Client: The target is the Toprim domain of recombination protein RecR from Mycolicibacterium smegmatis: SLVCVVEEPKDVQAVERTREFRGRYHVLGGALDPLSGIGPEQLRIRELLNRIGERVEGVDVAEVIIATDPNTEGEATATYLVRMLRDIPGLTVTRIASGLP

The starting antibody Fv is: VH: QVQLQQSGPRLVRPSQTLSLTCAISGDSVSSEYVYWSWIRQSPSRGLEWLGRTYAGKKWNNDYAVSVKSRITVNPDTSRNQFTLQLNSVTPEDTALYYCARSQYTLVKFWIDYFDYWGQGTLVTVSS VL: QSALTQPASVSGSPGQSITISCTGTSSDMVSLEFPNWYQQHPDKAPKVLLYEADKRPSGVSSRFSGSKSGNTASLTISGLQAEDQADYHCSSQDIDGKFVFGGGTKLTVL

Where do they meet?

Consultant: The heavy chain (HC) covers the target's Leu32–Pro40 stretch, mostly loop, while the light chain (LC) meets helices bearing Arg46, Leu49, Tyr80, Arg83 and Met84. Antibody residues carry a chain label and are numbered sequentially; unlabelled residues are the target's. All structures and binding outcomes here are computed predictions, not measurements.

Client: Round one is LC E33I+S92F. LC Glu33 forms a salt bridge with Arg86, and LC Ser92 hydrogen-bonds to Arg83.

Consultant: This is expected to reduce affinity sharply. No reliable pose emerges, but removing two polar partners of the arginines is a plausible cause.

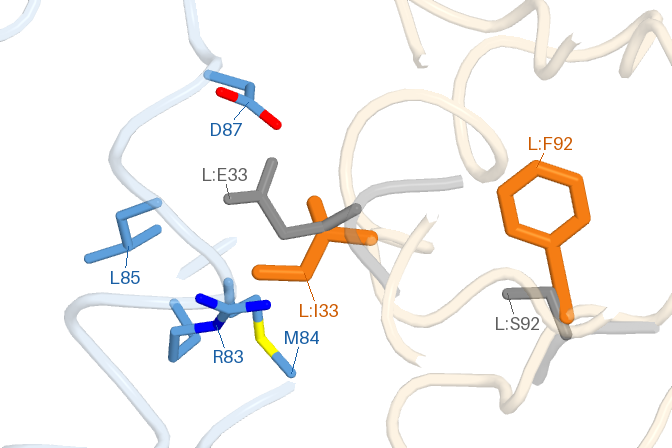
LC E33I+S92F near Arg83 and Asp87, with the old binder overlaid on the new pose, old side chains gray, new ones orange and target residues blue. The close-ups each come from a single predicted structure, whose polar contacts are dashed; the text follows the consensus of the predictions, so the two can differ.

Client: What about LC E33I+D96W? LC Asp96 pairs with Arg46 but lies near like-charged Glu41.

Consultant: The prediction is that this probably reduces affinity. LC Ile33 touches Tyr80 and Met84, and LC Trp96 lies against Glu41 and Arg46. That packing may not repay two lost salt bridges, even with LC Asp28 picking up Arg46.

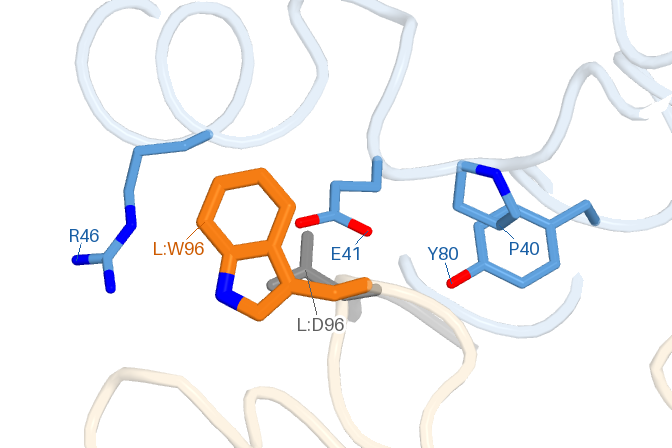
LC D96W beside Glu41 and Arg46.

Client: And HC G56F+F109L? HC Gly56 grazes Leu35; HC Phe109, in CDR-H3, rests on Leu32, Pro34, Gly39 and Pro40.

Consultant: Expect greatly reduced affinity. The pose is too uncertain to interpret; the target loop may need that aromatic ring, or HC position 56 may lack room for one.

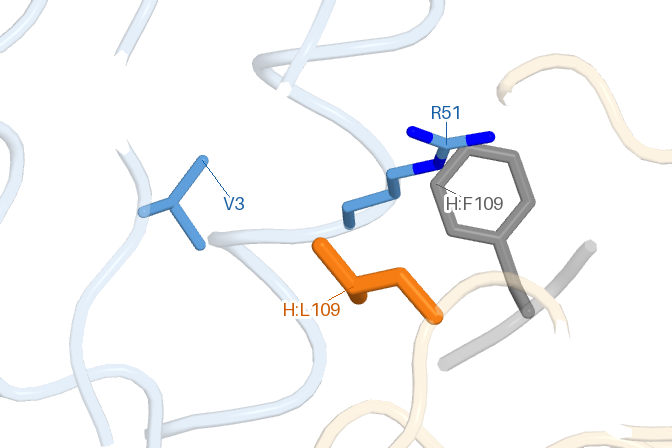
HC F109L with Val3 and Arg51, the old binder overlaid on the new pose.

Client: Next is HC N60Y + LC I95V. HC Asn60, in CDR-H2, bonds to the Leu35 and Gly37 backbone. LC Ile95, in CDR-L3, nestles among Ile45, Arg46, Leu49 and Met84.

Consultant: The pair is expected to enhance affinity and enters the working design. HC Tyr60 covers Ser36 and Gly37 and bonds to the Ser36 backbone, while HC Lys57 gains a bond to Ser36. LC Val95 keeps isoleucine's contacts. Better loop coverage may explain it, though neither mutation is tested alone.

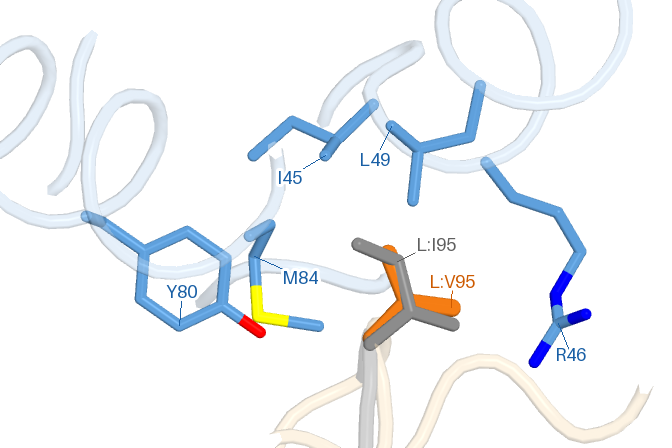
LC I95V among Ile45, Arg46, Leu49, Tyr80 and Met84.

Client: How about LC M29Q+F34Y, in CDR-L1? LC Met29 touches Arg46, and LC Phe34 touches Arg83.

Consultant: Predicted affinity hardly moves, so neither is kept. LC Gln29 hydrogen-bonds to Arg46 and Asn50, and LC Tyr34 to Arg83. These bonds may only repay the cost of displacing water.

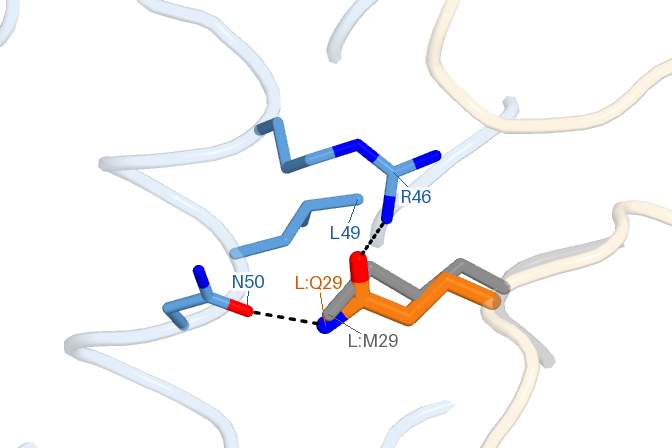
LC M29Q beside Arg46, Leu49 and Asn50.

Client: Then LC Q93Y+G97V? LC Gln93 has no lasting contact, and LC Gly97 skims Pro40 and Tyr80.

Consultant: That is expected to reduce affinity. LC Tyr93 reaches Pro40 and Tyr80, but LC Val97 finds no steady partner, and HC Lys68 loses its salt bridge to Glu41. Perhaps CDR-L3 needs glycine's flexibility or cannot fit the bulk.

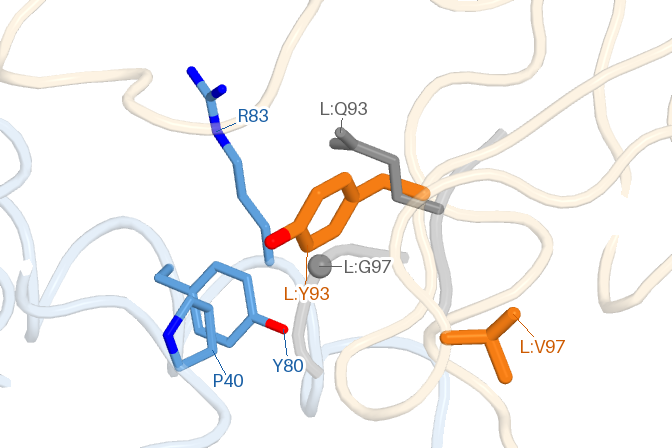
LC Q93Y+G97V near Pro40, Tyr80 and Arg83.

Client: Round seven is HC Y35F+V107L. HC Tyr35 only brushes Pro34, as HC Val107 does Ala76.

Consultant: It is expected to enhance affinity slightly, and both mutations carry forward. HC Leu107 settles against Glu75 and Ala76, while HC Phe35 makes no stable contact. Leucine's longer reach toward that helix may be what helps.

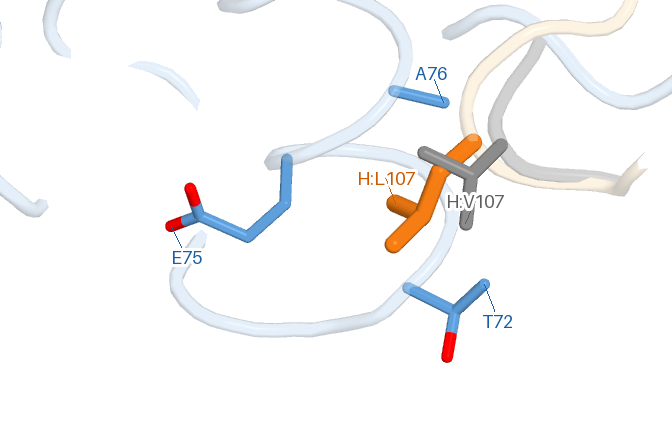
HC V107L beside Thr72, Glu75 and Ala76.

Client: What of HC Y60F + LC V95I? HC Tyr60 bonds to Ser36, and LC Val95 occupies the patch around Leu49.

Consultant: Slightly reduced affinity is expected. HC Phe60 still covers Ser36 and Gly37 but lacks the hydrogen bond, and LC Ile95 misses Arg46. Either loss could matter.

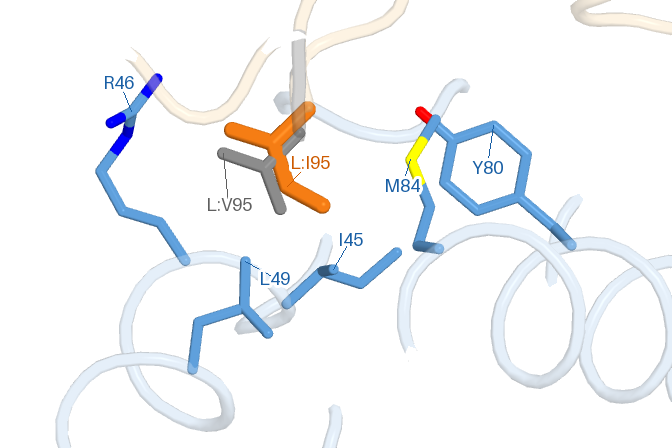
LC V95I among Ile45, Arg46, Leu49, Tyr80 and Met84.

Client: Consider HC F109Y + LC F34E. HC Phe109 now contacts Leu32, Pro34 and Gly39; LC Phe34 leans on Arg83.

Consultant: Together they are expected to enhance affinity a little, and they join the working design. HC Tyr109 lies over Pro34, Gly39 and Pro40. LC Glu34 scarcely reaches Arg83, which HC Trp110 now contacts. A ring probably still suits the prolines, and an acid may suit the nearby arginine.

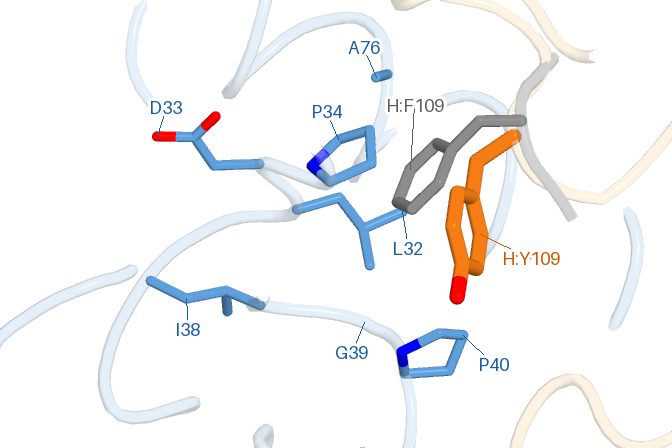
HC F109Y near Leu32, Pro34, Gly39 and Pro40.

Client: And HC Y60N + LC V95I? That restores the starting residues where tyrosine holds Ser36 and valine meets the helices.

Consultant: This is expected to reduce affinity. HC Asn60 bonds to Gly37, but both it and HC Lys57 lose Ser36, whereas LC Ile95 matches valine's contacts. Phenylalanine's milder penalty alongside the same isoleucine hints that the ring matters, although the backgrounds differ.

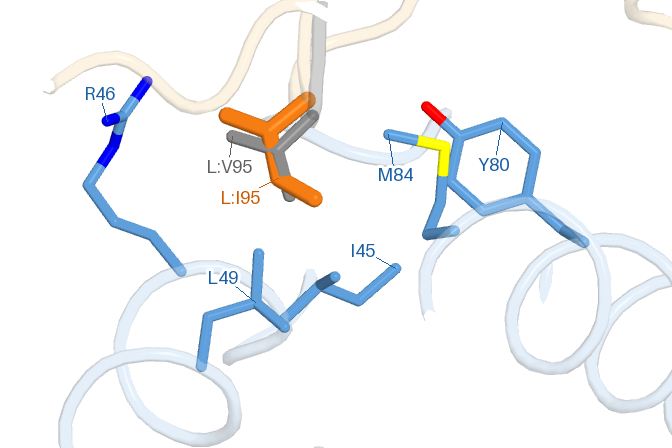
LC V95I with Ile45, Arg46, Leu49, Tyr80 and Met84.

Client: Now HC Y104W+W110S. HC Tyr104 touches Pro34, and HC Trp110 spans Thr79, Tyr80 and Arg83.

Consultant: Affinity is expected to stay similar, so the working design stands. HC Ser110 loses those contacts, but HC Trp104 adds Leu35, and HC Leu106 shifts onto Leu32, Thr72 and Ala76. The gains may offset the losses.

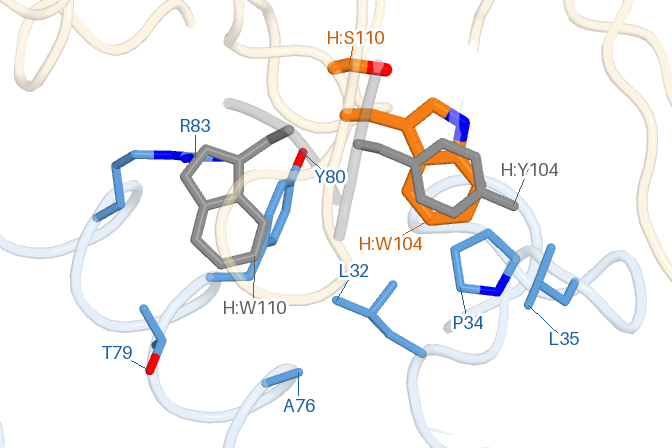
HC Y104W+W110S near Pro34, Leu35, Thr79, Tyr80 and Arg83.

Client: What happens with HC Y60K + LC Q93W? HC Tyr60 covers Ser36 and Gly37; LC Gln93 just grazes Arg83.

Consultant: A large reduction in affinity is expected. LC Trp93 gains Tyr80, Arg83 and Met84, yet HC Lys60 retains only Gly37, and HC Tyr54 and HC Lys57 each lose a hydrogen bond to the loop. A loosened loop grip or a crowded CDR-L3 could be responsible.

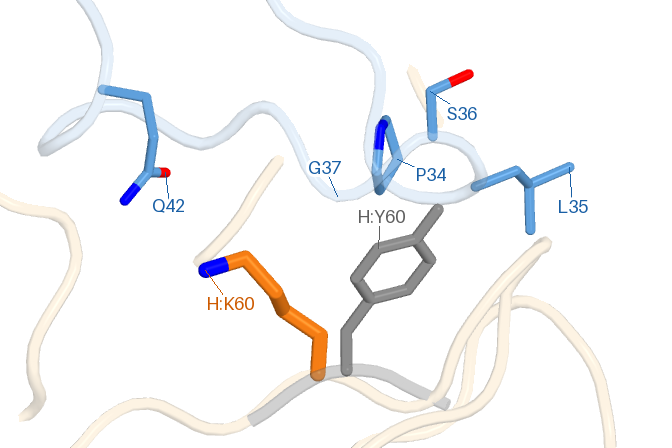
HC Y60K beside Pro34, Leu35, Ser36 and Gly37.

Client: How does HC Y54W+L107M fare? HC Tyr54 touches Pro34 and bonds to its backbone; HC Leu107 meets Thr72, Glu75 and Ala76.

Consultant: Expected affinity is about level, and neither is adopted. HC Trp54 preserves the backbone bond, and HC Met107 keeps Glu75 and Ala76, so they seem to do much the same jobs.

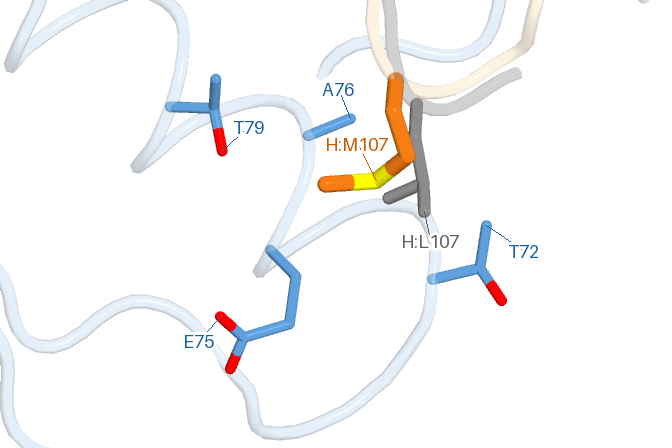
HC L107M near Thr72, Glu75, Ala76 and Thr79.

Client: And HC L107F + LC M29N? HC Leu107 sits on that same helix, and LC Met29 on Arg46 and Leu49.

Consultant: No real change in affinity is predicted, so the working design stays. HC Phe107 keeps leucine's partners and adds a backbone bond with Arg83; LC Asn29 bonds to Arg46. Hydrogen bonds lost by HC Tyr54 and LC Ser31 may cancel these.

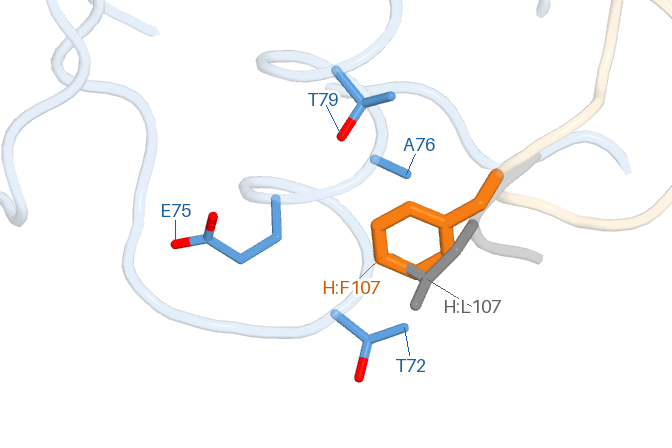
HC L107F near Thr72, Glu75, Ala76 and Thr79.

Client: Which design ranks highest overall?

Consultant: The one carrying HC Y35F+N60Y+V107L+F109Y and LC F34E+I95V, which together are expected to enhance affinity greatly over the start: VH: QVQLQQSGPRLVRPSQTLSLTCAISGDSVSSEYVFWSWIRQSPSRGLEWLGRTYAGKKWYNDYAVSVKSRITVNPDTSRNQFTLQLNSVTPEDTALYYCARSQYTLLKYWIDYFDYWGQGTLVTVSS VL: QSALTQPASVSGSPGQSITISCTGTSSDMVSLEEPNWYQQHPDKAPKVLLYEADKRPSGVSSRFSGSKSGNTASLTISGLQAEDQADYHCSSQDVDGKFVFGGGTKLTVL

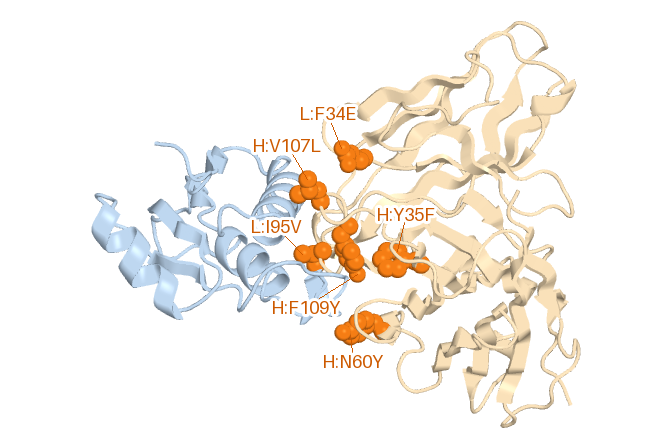
The whole final complex, with the target pale blue, the binder pale orange and side chains differing from the start as orange spheres.

Client: So what does this target want?

Consultant: Along the Pro34–Pro40 stretch, the predictions favor aromatic rings at HC 60 and 109, both tyrosine in the best design, with backbone hydrogen bonds from HC 54 and 57. On the helices, they favor a compact hydrophobic residue at LC 95 and leucine, methionine or phenylalanine at HC 107. They also favor polar partners for the arginines: LC Glu33 for Arg86, LC Ser92 for Arg83 and LC Asp96 for Arg46.

Avoid stripping those partners, removing the rings at HC 60 and 109, or adding bulk at LC 92, 93 and 97. Extra hydrogen bonds from LC 29 bring no evident predicted gain. Because the mutations come in pairs, each single-position preference remains an inference.